The target was a PemK/MazF-family toxin from Chloroflexota, the toxin half of a type II toxin-antitoxin system; toxins of this family are typically ribonucleases that cut RNA. The sequence used may be a single domain of the protein.

Target sequence: MPSTTIYKQGDILLVPFPYTDQSAIKRRPAVVLSSETYNRLHPDIILAPITSQITNRPDEVSLVDWQTAGLLKPGVVKPILSSFDATLVRRQLGKLSANDLQAVRAMFAQILDLNP

The site addressed on the target combined a helical face, running from Asn99 to Gln110, with a loop from Asn56 to Asp65 and a short segment at Asn115 and Pro116. It offered small and greasy helix residues (Ala103, Ala106, Met107, Ala109) beside polar ones (Asn99, Gln102, Gln110) and the loop acids Asp59 and Asp65.

The binder was a 125-residue nanobody, numbered here sequentially from its first residue rather than by an antibody scheme.

Starting binder sequence: QVQLVESGGGSVQAGGSLRLSCAASGSTSSIKSMGWFRQAPGKEREGVAALYVALLSTYYADSVKGRFTVSLDNAKNTVYLQMNSLKPEDTALYYCAAALRFHSRLLPVEDYDYWGQGTQVTVSA

Predicted starting complex, target first:
């Protein structure tokens, strides 16, 4: 596929994360947080990882609509922001429902103090 | 510990308006969302309107869309419900609630951790 794909906030992508020994690449689902305008103008996209490990922490979002979003397991969006070159995307898995995306947006707005 | 105190309930004729208030106190920085719920006699408690505190994005039950508005005054830790074009079907005990975790759907009753005592709204035909 050509690298002209423009990802949007809420898209769920499969991206590589290094293991601690750096001999293995673990692919992990992540949700796009950067705007379409940012993603069009920059080689990088800003992502938050999704994990199936439930930790029951207050600053996480447990996804309700994970199956229709393209995930194989229930997932939790972690309060972590990472920048990745868009060419590292392995594939697009789906996108968050509107309700799940709003919860993720609210979490990041609160932890980053963006909307007092 | 979070305490919620509702006020502003009362009786009004159909077509009228009321504004409910819910003052939050205690550990209010831990609140992620706040909402209004109602329970009519013989019915289950249902979500009416809610918002995320930080983002202020709002959710409404279909039965109240366009008539009710939820809002937040962060400086006073107070959430409001402006109820316009009231109908007899809106008659209920109205509760304020607060959630301490981020939930993707804000209207389910089971997602809320703290509740007020309720304020009665009565709408006569």
């Amino acid at each position: 596929m050509p690298s002209t794909t423009i990802y949007k906030q809420g898209d769920i992508l499969l991206v590589p994360f290094p293991y601690t020994d750096q001999s293995a690449i673990k692919r992990r689902p992540a949700v796009v947080l950067s705007s379409e305008t940012y993603n069009r103008l920059h080689p990088d996209i800003i992502l938050a990882p999704i994990t199936s490990q439930i930790t029951n922490r207050p600053d996480e979002v447990s996804l309700v609509d994970w199956q229709t979003a393209g995930l194989l397991k229930p997932g939790v969006v972690k309060p972590i922001l990472s920048s990745f070159d868009a060419t590292l995307v392995r594939r697009q898995l789906g996108k968050l429902s509107a309700n799940d995306l709003q919860a993720v947006r609210a979490m990041f707005a609160q932890i980053l103090d963006l909307n007092p | 510990q979070v305490q919620l105190v509702e006020s502003g309930g009362g009786s009004v004729q159909a077509g009228g308006s009321l504004r409910l208030s819910c003052a939050a106190s205690g550990s209010t920085s831990s609140i992620k969302s706040m909402g209004w719920f109602r329970q009519a006699p013989g019915k289950e408690r249902e979500g009416v309107a809610a918002l995320y505190v930080a983002l202020l994005s709002t959710y409404y039950a279909d039965s109240v869309k366009g008539r009710f508005t939820v809002s937040l005054d962060n400086a006073k830790n107070t959430v409001y419900l402006q109820m316009n074009s009231l109908k007899p079907e809106d008659t209920a005990l109205y509760y304020c609630a607060a959630a301490l975790r981020f939930h993707s759907r804000l209207l389910p009753v089971e997602d809320y951790d703290y509740w007020g005592q309720g304020t009665q709204v009565t709408v006569s035909a």

In the starting model, binder Lys32 in CDR1 formed a salt bridge with target Asp59. CDR2 lay along the helix through Tyr52, Ala54 and Leu55, and CDR3 reached both helix and loop through Arg101, Phe102, Ser104 and Arg105. All structures were computer models, and whether a mutation strengthened, weakened or preserved binding was likewise computed, not measured. Each variant was compared with the current lead, which at first was the starting design.

The first variant carried a CDR3 mutation, Arg101→Gly, and its predicted binding was essentially unchanged. In the lead, Arg101 hydrogen-bonded to target Asn56, including its backbone, and packed against it. Glycine has no side chain and kept none of this, and the Lys32 salt bridge with Asp59 also disappeared from the model. Arg105 gained packing on Asn99, which may have offset part of the loss. The lead was retained.

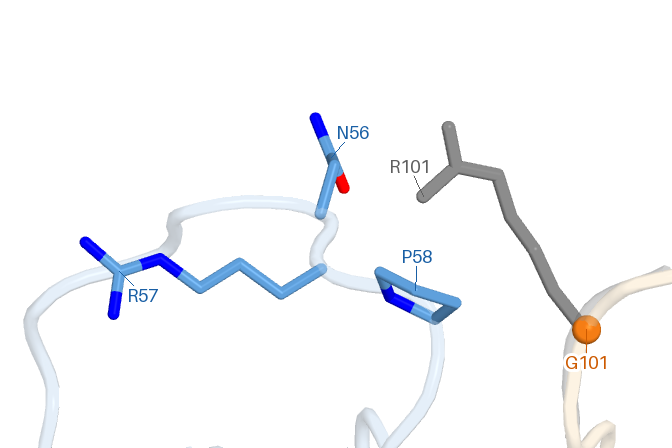
Close-up of Arg101→Gly, with the old side chain in gray, the new one in orange and target residues Asn56, Arg57 and Pro58 in blue. Each close-up shows one of several predicted models, with close polar atoms joined by dashes; the text follows the consensus of the predictions, so the two can differ.

The next variant combined Lys32→Tyr in CDR1 with Ala54→Ser in CDR2, and a large loss in predicted affinity followed. Lys32 had paired with Asp59, while Ala54 had sat against Ala109 and Gln110 on the helix. The model gave no reliable placement for the variant, so its new contacts could not be read. Tyrosine is uncharged and cannot replace a salt bridge, which probably contributed, but the two mutations were not separated. The lead stayed in place.

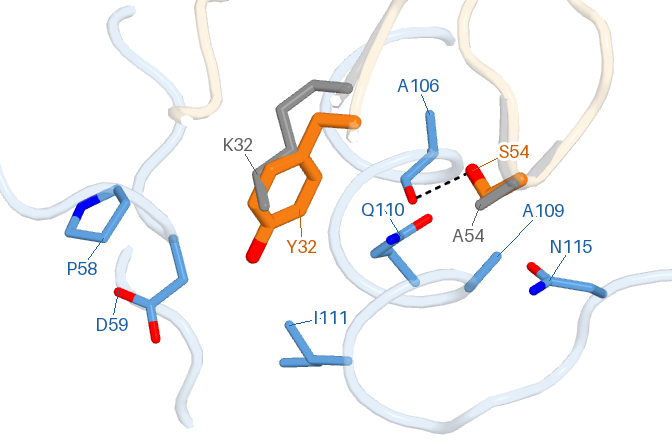
Close-up of Lys32→Tyr and Ala54→Ser near target residues Asp59, Ala109 and Gln110.

Lys32→Glu was then paired with Tyr59→Asn in CDR2. Predicted binding was again greatly reduced. The first mutation put a negative charge where a positive one had faced Asp59, and like charges repel; the second replaced a tyrosine that had hydrogen-bonded to target Asn99. Charge reversal is a plausible cause, although the shares of the two mutations remain unknown and no trustworthy pose was obtained. Neither was adopted.

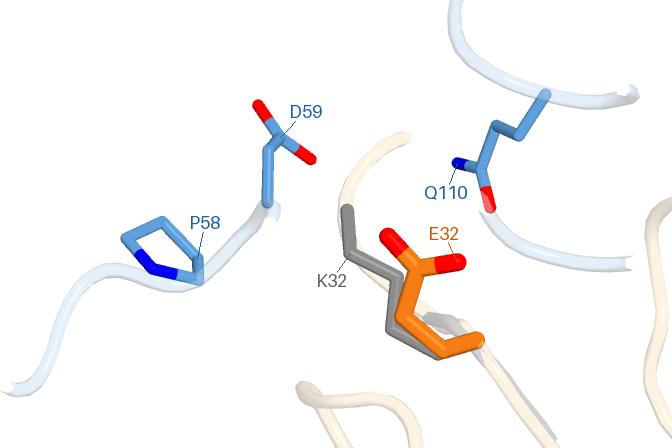
Close-up of Lys32→Glu, laid onto the earlier design's pose, with target residues Pro58, Asp59 and Gln110.

Another pair changed Tyr59→Arg in CDR2 and Arg105→Tyr in CDR3, and predicted binding improved clearly. Arg105 had packed on Val64 and formed a salt bridge with Asp65. Tyr105 gave up that salt bridge but packed on Val64, Asp65 and Asn99 and hydrogen-bonded to the latter two. Arg59, by contrast, made only marginal contact with Asn99 and Gln102, losing the hydrogen bond of the old tyrosine. The contacts therefore suggest that the aromatic, polar Tyr105 was the more useful change, though the pair was not tested apart. Both mutations were carried forward in a new current lead.

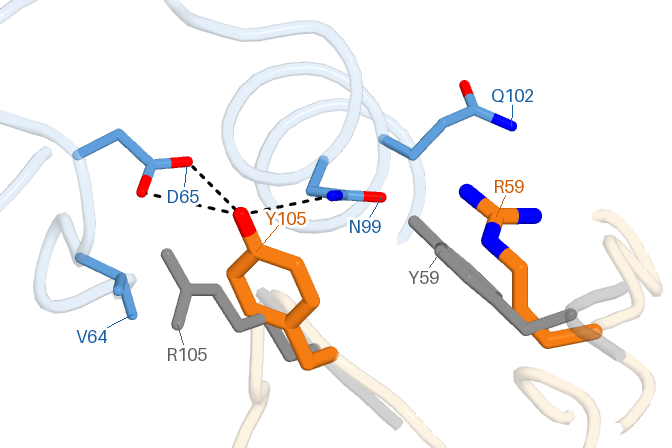
Close-up of Tyr59→Arg and Arg105→Tyr with target residues Val64, Asp65, Asn99 and Gln102.

Ile31→Pro in CDR1 was joined with Phe102→Tyr in CDR3, leaving predicted binding about where it was. Ile31 had made only slight contact with Gln110, and Pro31 made no stable one. Phe102 had packed on Val61, Ala106, Met107 and Gln110; Tyr102 kept the first three and exchanged packing on Gln110 for a hydrogen bond to it, adding another to the backbone of Ala106. Lys32 also engaged Gln110. Tyrosine's similar aromatic bulk probably explains why so much of the packing survived. The lead did not change.

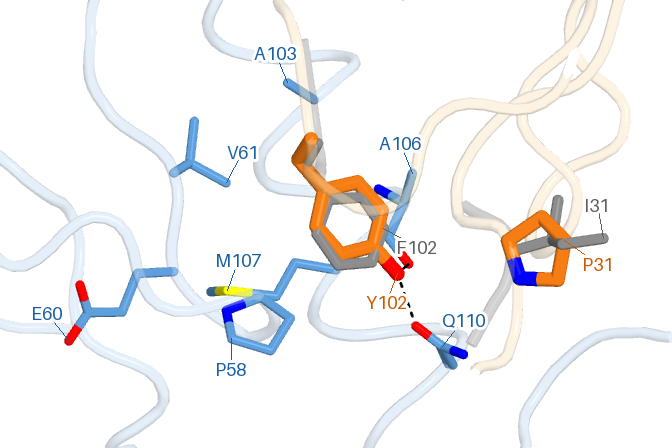
Close-up of Ile31→Pro and Phe102→Tyr with target residues Val61, Ala106, Met107 and Gln110.

Phe102→Trp came together with Tyr105→Leu, both in CDR3, and the result was a predicted loss. Trp102 was well engaged: it kept the packing of Phe102, added packing and a hydrogen bond to Asp59, and its backbone bonded with that of Ser62. Leu105, however, retained only a faint contact with Gln102, in place of the contacts Tyr105 had made with Val64, Asp65 and Asn99. Lys32 lost both Pro58 and its salt bridge with Asp59. Leucine cannot form side-chain hydrogen bonds, a likely part of the cost, but the larger tryptophan may also have disturbed its surroundings. Both mutations were dropped.

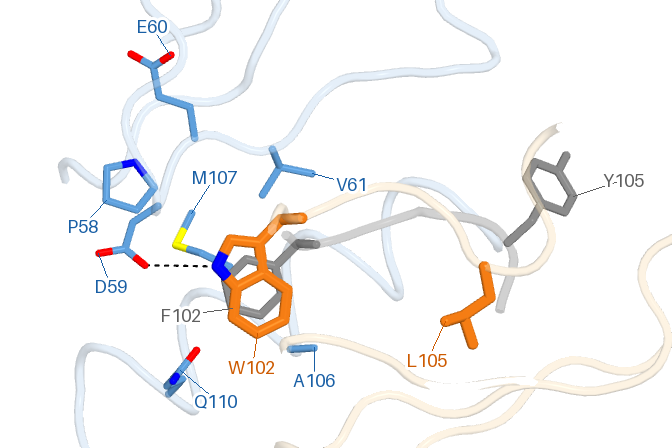
Close-up of Phe102→Trp and Tyr105→Leu with target residues Asp59, Val61, Ala106, Met107 and Gln110.

With Lys32→His and Phe102→Gly combined, predicted affinity decreased sharply. In the lead, Lys32 packed on Pro58 and paired with Asp59, while Phe102 covered Val61, Ala106, Met107 and Gln110. Glycine has no side chain with which to cover that greasy patch, and histidine is a less dependable positive charge than lysine. Either could have contributed; the model settled on no dependable arrangement that might distinguish them. The lead was kept.

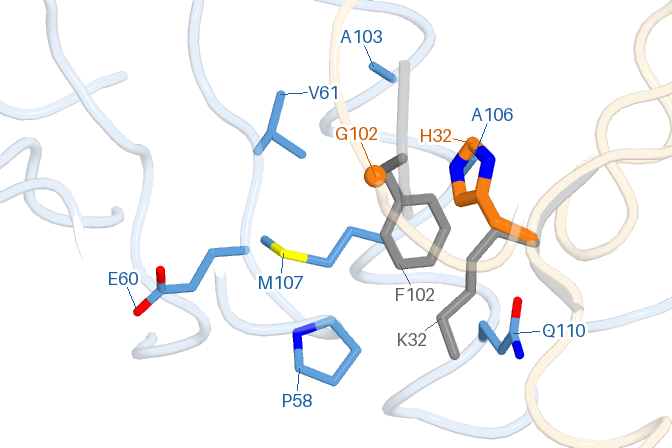
Close-up of Lys32→His and Phe102→Gly, laid onto the earlier design's pose, with target residues Val61, Ala106, Met107 and Gln110.

The single mutation Pro108→Thr, late in CDR3, brought a clear predicted gain. Neither residue had a stable contact with the target. Elsewhere, Lys32 gained packing on Gln110 and Phe102 lost packing on Val61, an exchange too small to account for the result. The contacts leave this improvement unexplained. Thr108 was carried forward, joining Arg59 and Tyr105 in the current lead.

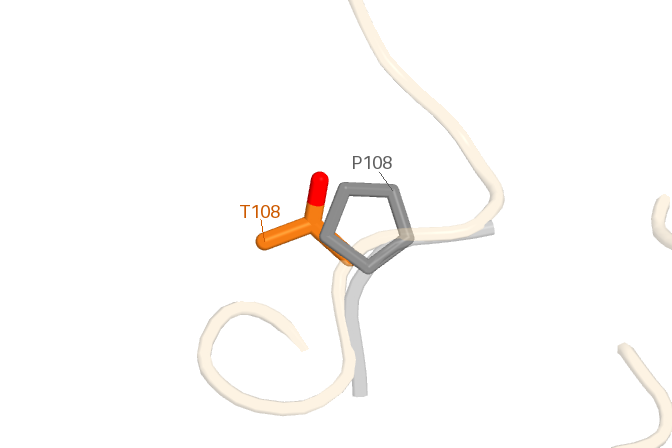
Close-up of Pro108→Thr, where no target residue is close enough to be drawn.

Tyr52→Lys in CDR2 was tested alongside Arg101→Lys in CDR3, and predicted binding was strongly reduced. Tyr52 had packed on Gln102, Ala103 and Ala106, and Arg101 on Asn56, with a hydrogen bond to that residue's backbone. The variant had no confident placement, so the fate of these contacts is unknown. Lysine preserves the charge of Arg101 but not the aromatic ring of Tyr52, yet the pair does not show which substitution mattered. The lead stood.

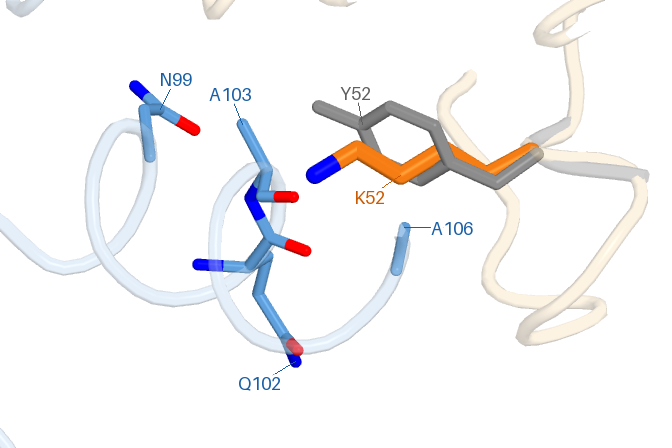
Close-up of Tyr52→Lys, laid onto the earlier design's pose, with target residues Asn99, Gln102, Ala103 and Ala106.

Leu100→Met, at the start of the CDR3 contact region, left predicted binding essentially unchanged. Both side chains only brushed Pro58, and Arg59 gained a hydrogen bond to Asn99. Exchanging one flexible, greasy side chain for another at the margin of the site probably altered little. Leu100 was retained.

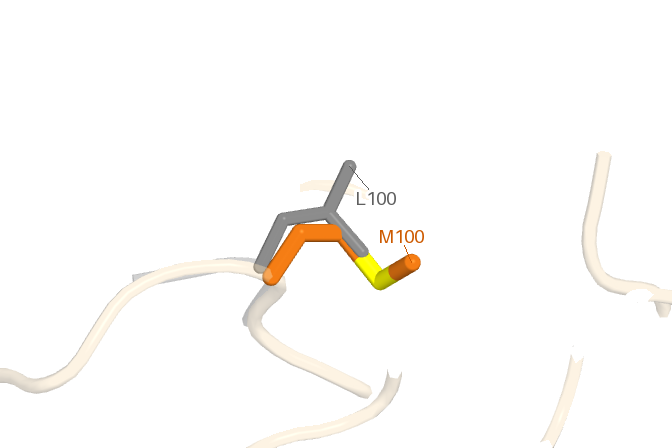
Close-up of Leu100→Met, where no target residue is close enough to be drawn.

Ala54→Asn was another variant with no meaningful change in predicted affinity, despite a visible rearrangement. Ala54 had packed on Ala109 and Gln110. Asn54 kept Gln110, adding a hydrogen bond, and reached Asn115 through packing and hydrogen bonds, one of them from its own backbone, but it lost Ala109. The new polar contacts may simply have balanced the lost packing. Alanine remained in the lead.

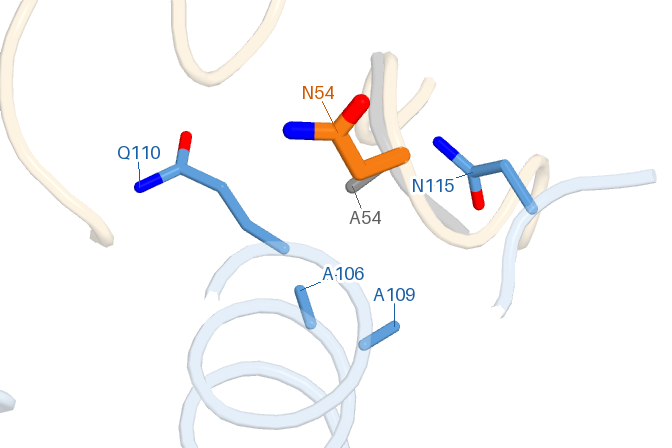
Close-up of Ala54→Asn with target residues Ala106, Ala109, Gln110 and Asn115.

Phe102→Val, made alone, produced a large predicted loss. Phe102 had packed on Ala106, Met107 and Gln110; Val102 touched Ala103 and Met107 instead. The contacts of Lys32 with Pro58 and Asp59 vanished as well, while Leu55 gained Ala109 and Arg59 gained a hydrogen bond to Asn99. Valine is greasy but much smaller than phenylalanine, so inadequate coverage of the helix is a reasonable inference. The mutation was not adopted.

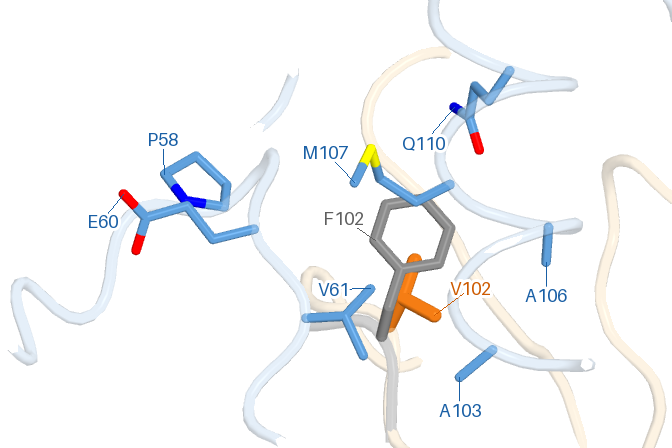
Close-up of Phe102→Val with target residues Ala103, Ala106, Met107 and Gln110.

Tyr52→Arg, also made alone, left predicted binding roughly level. Arg52 still packed on Gln102 and Ala103 but lost Ala106, which Ala54 now contacted. Leu55 gained packing on Ala109 and a hydrogen bond from its backbone to Asn115, whereas Lys32 lost Pro58 and Asp59. Arginine's long side chain could plausibly preserve part of the tyrosine's packing, with neighboring changes offsetting the rest. Tyr52 stayed.

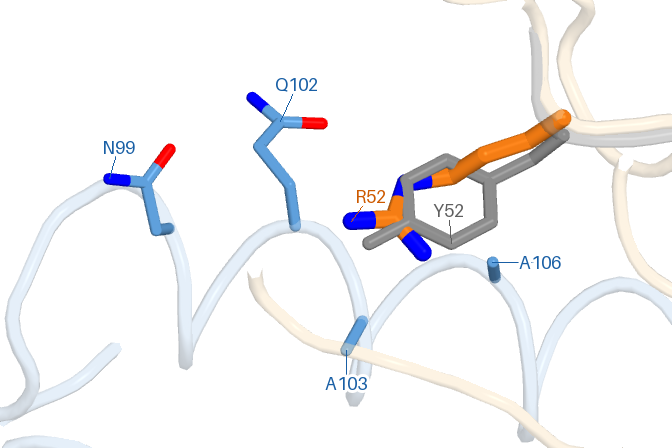
Close-up of Tyr52→Arg with target residues Asn99, Gln102, Ala103 and Ala106.

Ser57→Tyr in CDR2 and Tyr105→Asp in CDR3 were introduced together, and predicted affinity fell heavily. Tyr57 improved on the slight contact of Ser57 by packing on Gln102. Asp105 held no stable target contact, so the packing and hydrogen bonds of Tyr105 at Val64, Asp65 and Asn99 were gone. An acid placed near Asp65 would be expected to meet repulsion, making the CDR3 mutation the likelier source of harm, though it was not isolated. The lead persisted.

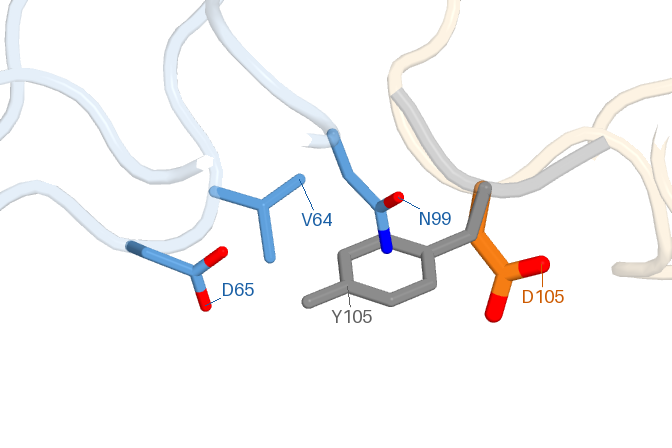
Close-up of Tyr105→Asp with target residues Val64, Asp65 and Asn99.

Arg59→Lys in CDR2 gave predicted binding close to that of the lead. Arg59 had made marginal contact with Asn99 and Gln102; Lys59 formed a hydrogen bond to Asn99. Both side chains are long and positively charged, which may be why the exchange was tolerated. Arginine was kept.

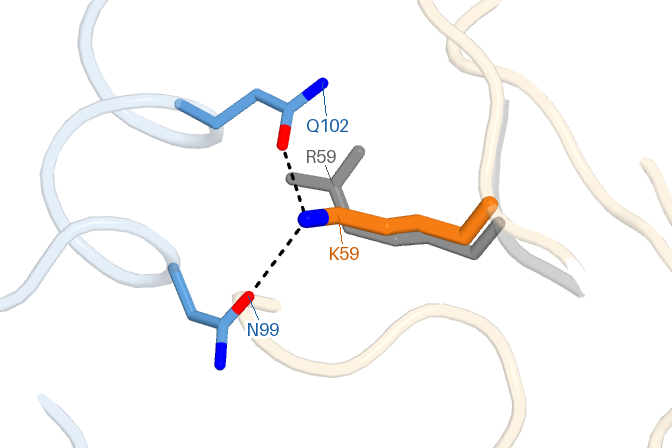
Close-up of Arg59→Lys with target residues Asn99 and Gln102.

Finally, Ser57→Thr was combined with Leu100→Val, and predicted binding did not change appreciably. Thr57 touched Gln102 as lightly as serine had, and Val100 remained at the fringe of Pro58. Arg101 lost its packing on Asn56. Both substitutions were small and conservative, in keeping with the result. Neither entered the lead.

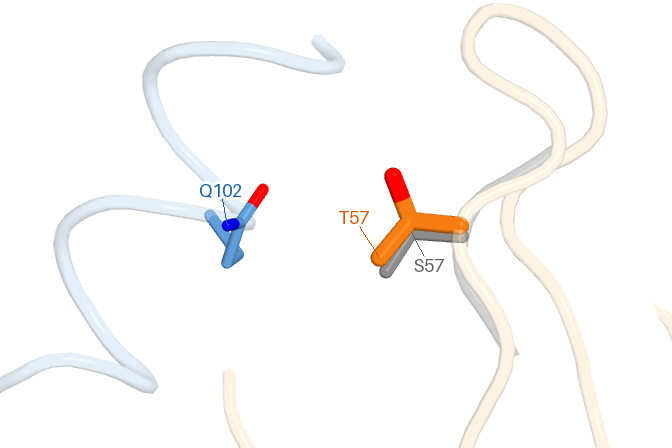
Close-up of Ser57→Thr with target residue Gln102.

The best design overall was therefore the starting nanobody with Tyr59→Arg, Arg105→Tyr and Pro108→Thr, and its predicted binding was far better than that of the start.

Final binder sequence: QVQLVESGGGSVQAGGSLRLSCAASGSTSSIKSMGWFRQAPGKEREGVAALYVALLSTRYADSVKGRFTVSLDNAKNTVYLQMNSLKPEDTALYYCAAALRFHSYLLTVEDYDYWGQGTQVTVSA

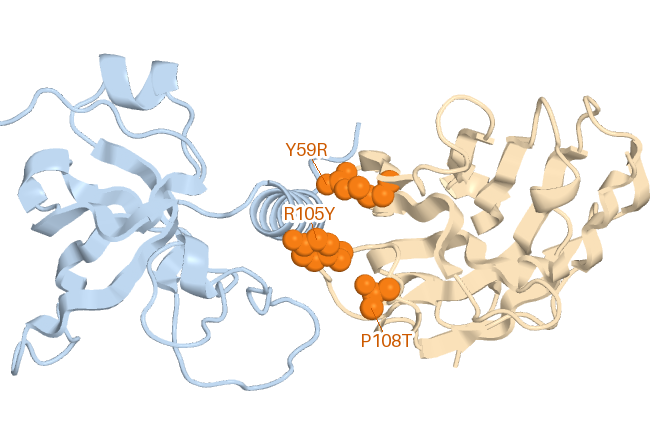
The whole final complex, with the target in pale blue, the binder in pale orange, and the side chains that differ from the start, Arg59, Tyr105 and Thr108, as orange spheres.

For this target, the predictions favor a large aromatic side chain at binder position 102, resting on Ala106, Met107 and Gln110. Valine alone was strongly unfavorable there, and glycine was too in a pair, whereas tyrosine was tolerated alongside another mutation. Tryptophan's own effect is unresolved. At position 105, tyrosine is favored for combining packing on Val64 with hydrogen bonds to Asp65 and Asn99; leucine and aspartate both appeared in weaker variants, although always with a second mutation.

A lysine at position 32 suits Asp59 and Pro58. Tyrosine, glutamate and histidine there all accompanied large predicted losses, but never alone, and some variants that lost the lysine's contacts held level. It is prudent to keep the positive charge and avoid an acid. Position 52 accepted arginine as well as tyrosine in contact with the helix, while lysine remains in doubt because it was tested only in a pair.

Other positions appear more permissive. Position 54 accepted alanine or asparagine, position 59 arginine or lysine, and position 100 small changes among greasy side chains. Arg101 bonds to Asn56, yet its removal from the starting design cost little. Threonine at position 108 is favored for reasons the contacts do not reveal. Overall, the predictions favor broad aromatic cover on the helix, a tyrosine beside Asp65 and a positive charge near Asp59, and they advise against shrinking the residue at 102 or placing acids beside the target's own.